Q: What surface does the binder cover?

A: A largely helical face of a bacterial DUF309 domain-containing protein, mixing hydrophobic and polar side chains. The minibinder lays its second and third helices across it. All structures and effects here are computed, with no experimental confirmation.

Q: These are the sequences.

Target: MKKLDELFKKGIEYFNTGFYFEAHDTFEEIWMDERGEDVRFYQGLVQLATGFYHLRMDNLKGAESQLNKGVVKLEKYKPEYRKLELTELLNQVVVCVDSIQNNQSNDSFFAQLESKIPKMHRRAGENTE

Starting binder: SDEEIIEKMEKDLLDAVENGSDDAYDLAYDLFAKIMEVLPDADPEILEKIKKHFKEVTSYLMHGETAEKIKEAVEELVEVVLKELKKQ

Predicted structure:
């Protein structure tokens, strides 16, 4: 079983369960050893995790900045890369960014946005035979 | 030179940290990528030290640590890198 694939699955699991710092750490671990065309892919995932971490910490400026940068990096990998579906993910991240940009002093902004934060969906290793 | 490029990238990162710029995170990542480009044959022990310092930089940025603490971590990272570049 490949260590990189185990880390990738773990990072997605952390992201989907709201452990954004741990997701960041896991994707960063992969990124540090990446040298090829995947460099921007993992950096983009790091930035999505970082952005939602900042959103949870009520740092709206940091959240917006990192989420936008993550979207820009991941756009070139659409619609799917490393079995990770990106089109829907990135559309929903943009919805979150738009909501952050339109915030007008909402006391419970994270709580209102939490249910709209997307999940990462990795296509199972289906064999088409 | 590679040393001059690294020193320039360090300065840009330190300036971003001091100013509270949102660019600091990207600049840290750009710096690490350049380090790995210019030190492709570093001993595993040195590479692990570089990775350790890089993780400190990104962790401190993530947690919103003080500019002083973040800058110290950046300077420690670059000190290791510049020392290693002089051996080449």
């Amino acid at each position: 079983m490949k260590k990189l694939d185990e880390l990738f699955k773990k990072g997605i699991e952390y992201f989907n369960t709201g452990f954004y710092f741990e997701a960041h750490d896991t994707f960063e671990e992969i990124w540090m050893d990446e040298r090829g065309e995947d460099v921007r892919f993992y950096q983009g995932l790091v930035q999505l995790a970082t952005g939602f971490y900042h959103l949870r910490m009520d740092n709206l400026k940091g959240a917006e900045s990192q989420l936008n940068k993550g979207v820009v990096k991941l756009e070139k990998y659409k619609p799917e890369y490393r079995k990770l579906e990106l089109t829907e993910l990135l559309n929903q991240v943009v919805v979150c960014v738009d909501s952050i940009q339109n915030n007008q002093s909402n006391d419970s902004f994270f709580a209102q946005l939490e249910s709209k934060i997307p999940k990462m969906h990795r296509r199972a290793g289906e064999n088409t035979e | 030179s590679d040393e001059e490029i690294i020193e320039k990238m360090e300065k840009d990162l330190l300036d971003a940290v001091e100013n509270g710029s949102d660019d600091a995170y990207d600049l840290a990542y750009d710096l690490f990528a350049k380090i790995m480009e210019v030190l492709p044959d570093a001993d595993p022990e040195i590479l692990e030290k570089i990775k350790k310092h890089f993780k400190e930089v990104t962790s401190y940025l993530m947690h919103g640590e003080t500019a002083e603490k973040i800058k110290e971590a950046v300077e420690e990272l670059v000190e290791v890198v510049l020392k290693e570049l002089k051996k080449q």

Each candidate is compared with the working design, the best so far. What do the binder substitutions F32W, F54E and M62Q do?

A: Computed binding goes down sharply. E54 gives up packing against target E28 and W31, while Q62 hydrogen-bonds to target H24 but leaves F21 and Y53. Polar groups probably replace this greasy contact poorly.

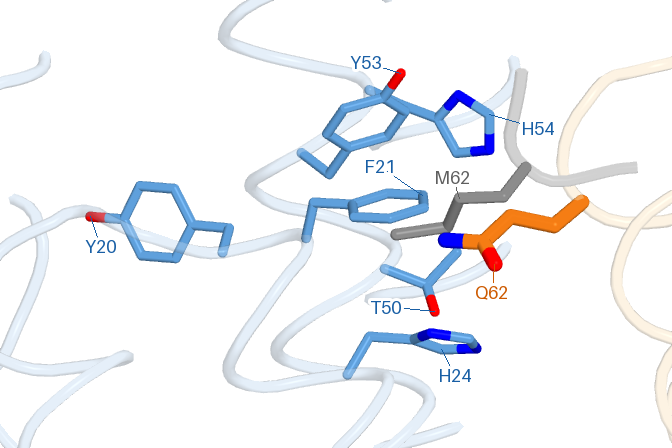
M62Q near target F21, H24 and Y53, with the old side chain gray, the new one orange and target residues blue. The close-ups each come from a single predicted structure, whose polar contacts are dashed; only those that persist from model to model count as bonds in the text.

Q: What about Y29R, F54Y and M62L?

A: This candidate is predicted to bind far worse. Y29 reaches target E28, W31, Q43 and V46, whereas arginine keeps only W31. L62 also loses target T50, and a new hydrogen bond from Y54 apparently cannot compensate.

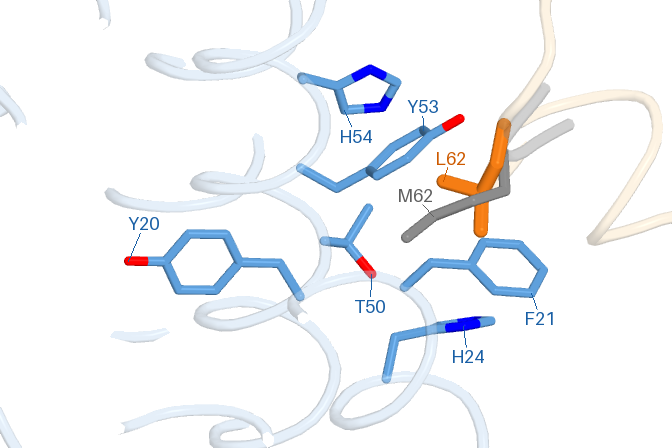
M62L beside target F21, H24, T50 and Y53.

Q: And K51P, T58V and L61Q?

A: Computed binding drops steeply. P51 forfeits the salt bridge to target D33, and V58 lacks the hydroxyl that bonds to target E28. Proline may also distort the third helix.

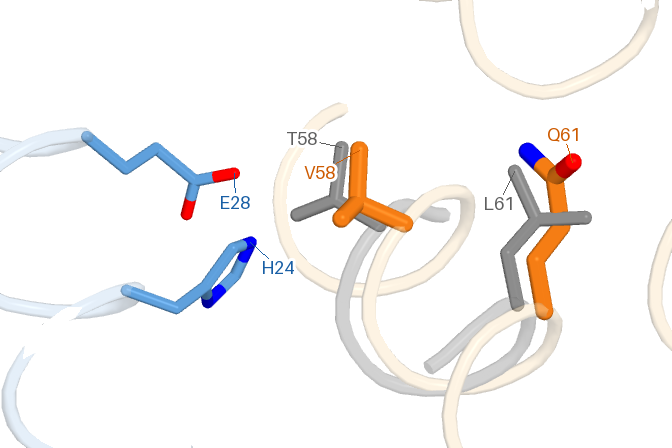
T58V and L61Q, with target H24 and E28.

Q: How do D22E, A33P and M62Q fare?

A: They are predicted to weaken binding greatly. Glutamine again leaves target F21 and Y53, E22 slips off target S65, and proline interrupts the second helix's backbone hydrogen bonding.

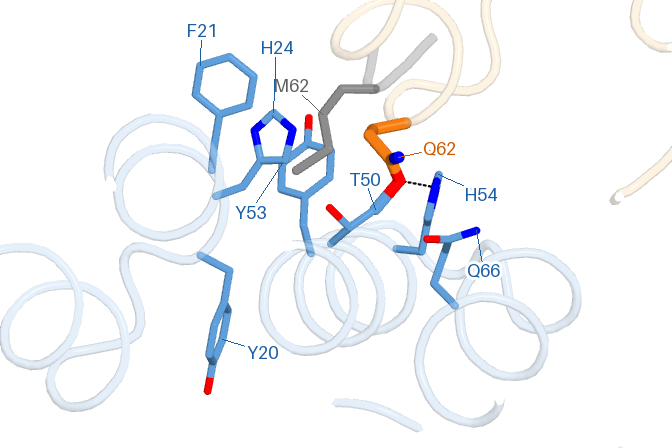
M62Q among target F21, H24, T50 and H54.

Q: What happens with D30W, F32M and M62W?

A: Computed binding falls a long way. No reliable bound arrangement emerges, so contacts cannot explain why.

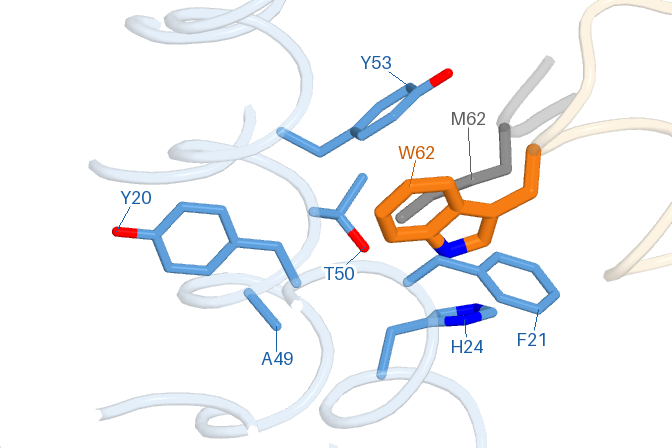
M62W near target F21, H24 and Y53.

Q: And with D22N, Y25L and F32T?

A: Computed binding is essentially unchanged. L25 trades target H24 and V46 for T50, N22 moves a backbone hydrogen bond from target K69 to Q66, and T32 keeps target W31 but loses M32. Gains and losses may cancel. The starting binder remains the working design.

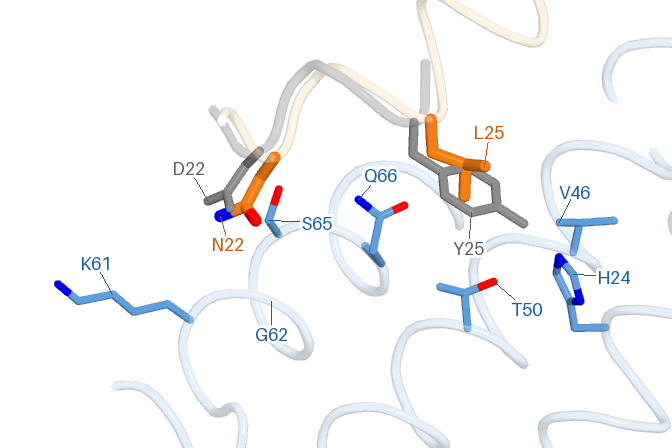
D22N and Y25L, with target H24, T50, S65 and Q66.

Q: What do A33L, K52G and H63K do?

A: The candidate is predicted to bind better and becomes the working design. Alanine only grazes target W31, while leucine settles against both W31 and V39. G52, like the lysine before it, makes no lasting contact, and K63 keeps histidine's contact with target F21. The added hydrophobic packing is a plausible cause, though no substitution is tested alone.

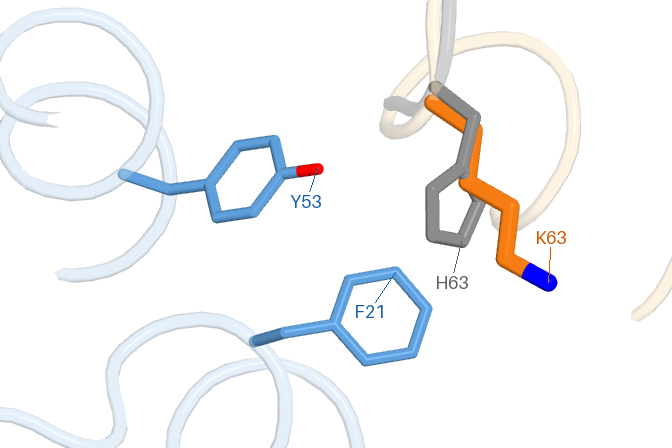
H63K beside target F21 and Y53.

Q: What about D23E, L33F and K55M?

A: Computed binding goes down. F33 touches the same residues as leucine and M55 adds target D25, but E23 loses the salt bridge to target K69, and binder D26 loses its own to target K73. Weaker charge pairing may be responsible.

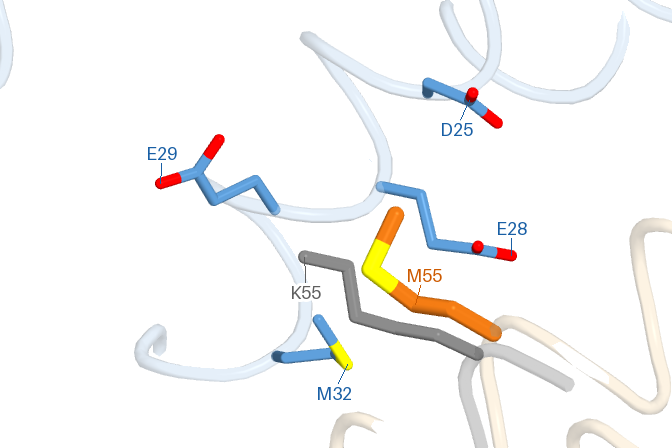
K55M near target D25, E29 and M32.

Q: And F32N, L33R and K51I?

A: This one is predicted to bind much more weakly, with no dependable placement on the target. Two hydrophobic residues facing target W31 turn polar and a salt-bridging lysine disappears, but the cause stays uncertain.

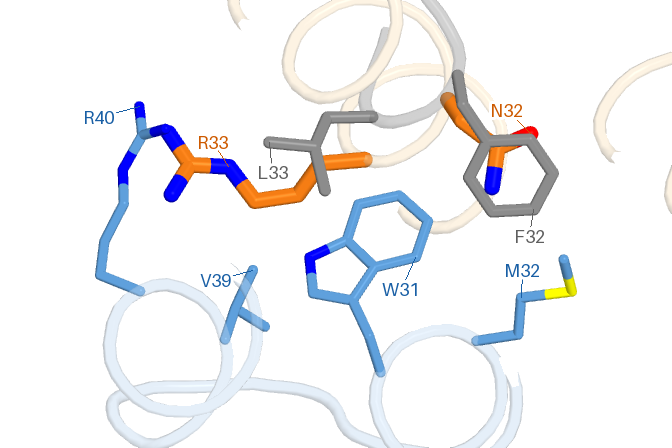
L33R and F32N, with target W31, M32 and V39.

Q: How do D22L, Y29M and T58Y fare?

A: Computed binding goes up, and all three join the working design. L22 extends from target S65 to K61 and G62, with a backbone hydrogen bond to Q66. Flexible M29 gives up target E28 but lies against W31, Q43, V46 and Q47. Y58 also leaves E28, covering target H24, V46 and T50 and hydrogen-bonding to T50.

Nearby, binder Y25 switches its hydrogen bond from target H24 to H54, and binder D30 pairs with target R40. Broader packing probably helps, but the credit belongs to the set.

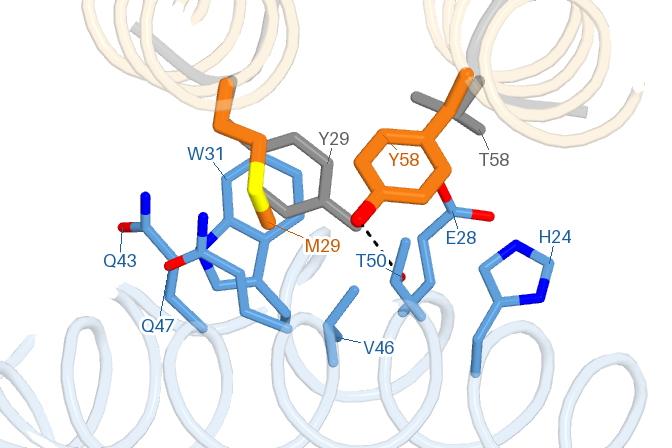
Y29M and T58Y, with target H24, W31, V46 and T50.

Q: What comes of D26T, M29A and K55Y?

A: Binding is predicted to be far weaker, and the complex is too uncertain to read. In the working design, D26 hydrogen-bonds to target Q43 and Q47 and pairs with K69 and K73. Threonine lacks that charge and alanine lacks methionine's reach, so either could matter.

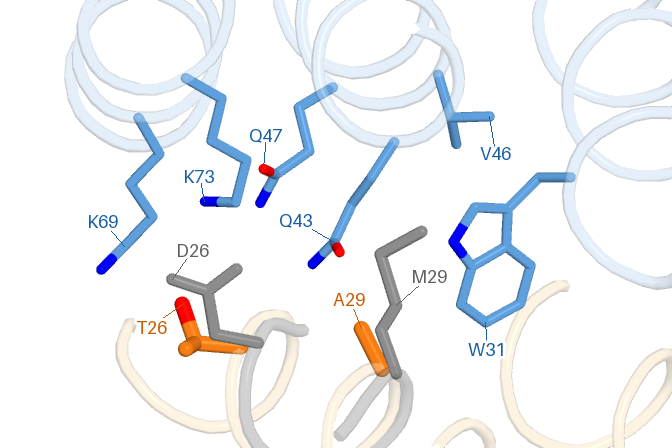
D26T and M29A laid onto the earlier design's pose, near target W31, Q47, K69 and K73.

Q: And Y25V, L33R and K55E?

A: Computed binding goes down markedly. V25 keeps target Q66 but loses T50 and the bond to H54. R33 still touches target W31 and V39, yet its charge may disturb the pairing of binder D30 with target R40, which disappears.

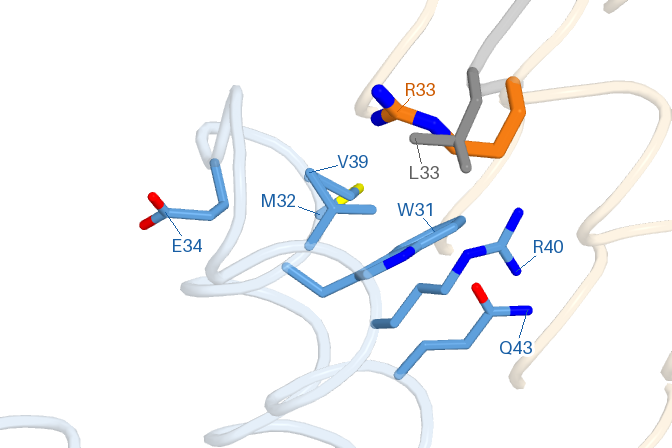
L33R near target W31, V39 and R40.

Q: What about L22I, D23M and F32E?

A: The binder is predicted to hold much more weakly. Isoleucine, branched nearer the backbone, only brushes the surface around target S65. M23 cannot form the salt bridge to target K69, and E32 brings a negative charge close to target E28, probably repelling it.

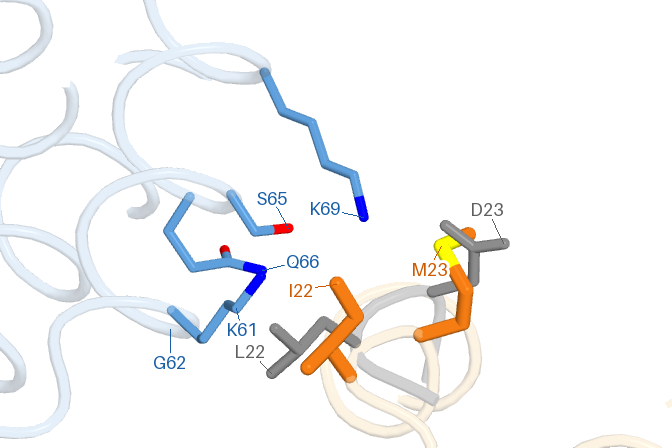
L22I and D23M, with target S65, Q66 and K69.

Q: What do L22R, M29L and L61F do?

A: They lower computed binding substantially. R22 places a positive charge near target K61, and L29 retains only target W31, suggesting that methionine's long, unbranched chain fits better. F61, like leucine, hardly meets target H54.

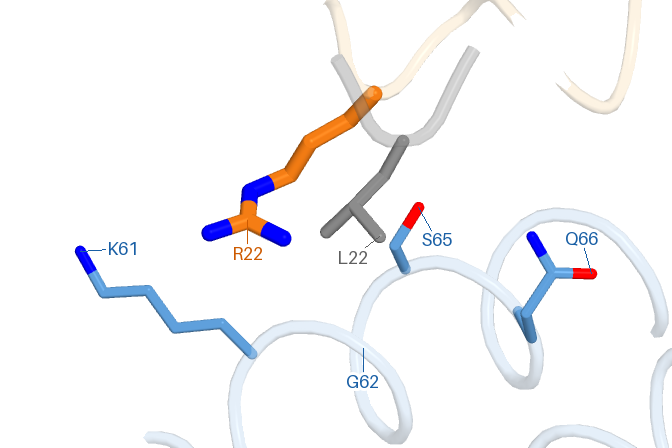
L22R beside target K61, G62 and S65.

Q: And L22G, M29Y and L33P?

A: The result is predicted to bind far worse. Glycine loses leucine's contacts, the restored tyrosine misses target Q43 and Q47, and proline drops target V39 while possibly bending the helix.

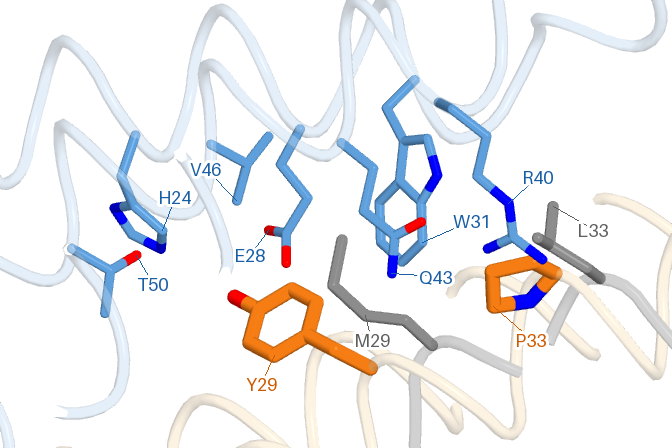
M29Y and L33P, with target W31, Q43 and V46.

Q: How about Y25L, M36Y and Y58H?

A: Computed binding declines steeply. H58 turns to target E28, abandoning H24, V46 and T50, while L25 loses target H54 and Q66. Y36 adds a hydrogen bond to the backbone of target M32, apparently too little to compensate. Y25L appears earlier in a neutral combination, so it may not be the main cause.

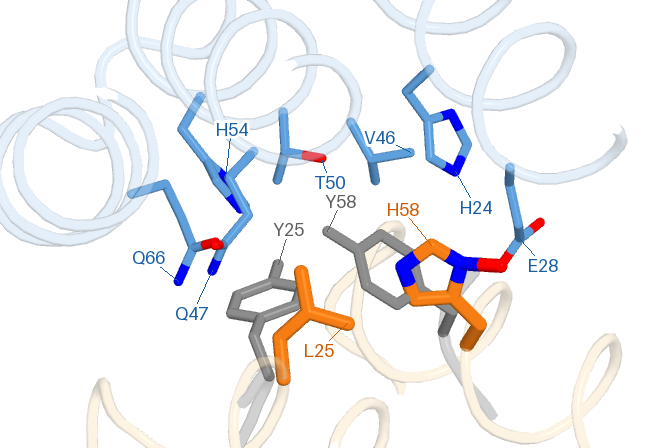
Y58H and Y25L, with target H24, E28, T50 and H54.

Q: And L33P, F54M and L61Y?

A: This candidate is predicted to bind much worse. P33 again misses target V39, M54 exchanges target E28 and W31 for M32, and Y61 scarcely reaches the target. Thinner packing around target W31 is a possible reason.

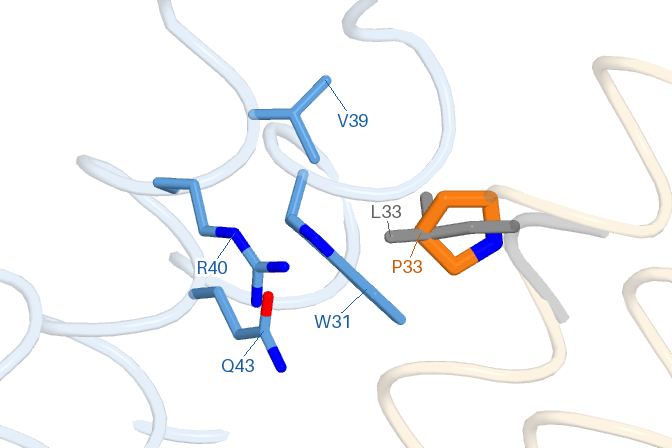
L33P near target W31 and V39.

Q: Which design comes out best?

A: The one carrying D22L, Y29M, A33L, K52G, T58Y and H63K. It is predicted to bind far more tightly than the start, with a confidently modelled interface.

Final binder: SDEEIIEKMEKDLLDAVENGSLDAYDLAMDLFLKIMEVLPDADPEILEKIKGHFKEVYSYLMKGETAEKIKEAVEELVEVVLKELKKQ

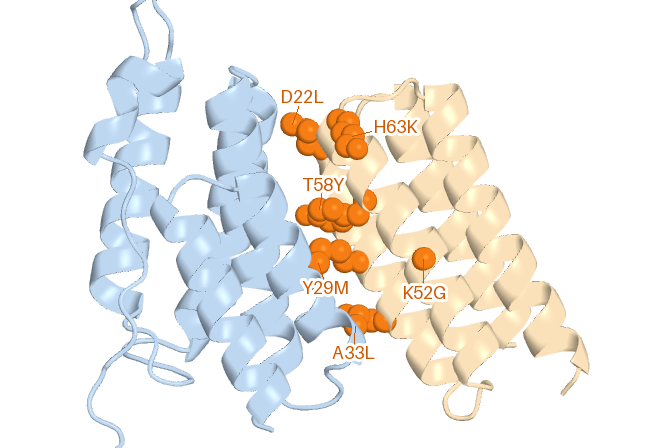
The final complex, target pale blue and binder pale orange, with side chains that differ from the start as orange spheres.

Q: What does this target want from a binder?

A: The predictions favor broad hydrophobic cover, although every substitution is judged in combination. Binder M29, L33 and F54 surround target W31. Tyrosine at binder position 58 spans target H24, V46 and T50, methionine at 62 reaches target F21 and Y53, and leucine at 22 lies over target G62 and S65.

Polar partners complete the fit: binder aspartates at 23, 26 and 30 meet target K69, K73 and R40, binder K51 meets target D33, and binder Y25 bonds to target H54.

The predictions argue against prolines in the contacting helices, shrinking the main packing residues, glutamine at binder position 62, arginine at 22, 29 or 33, and acidic side chains near target E28.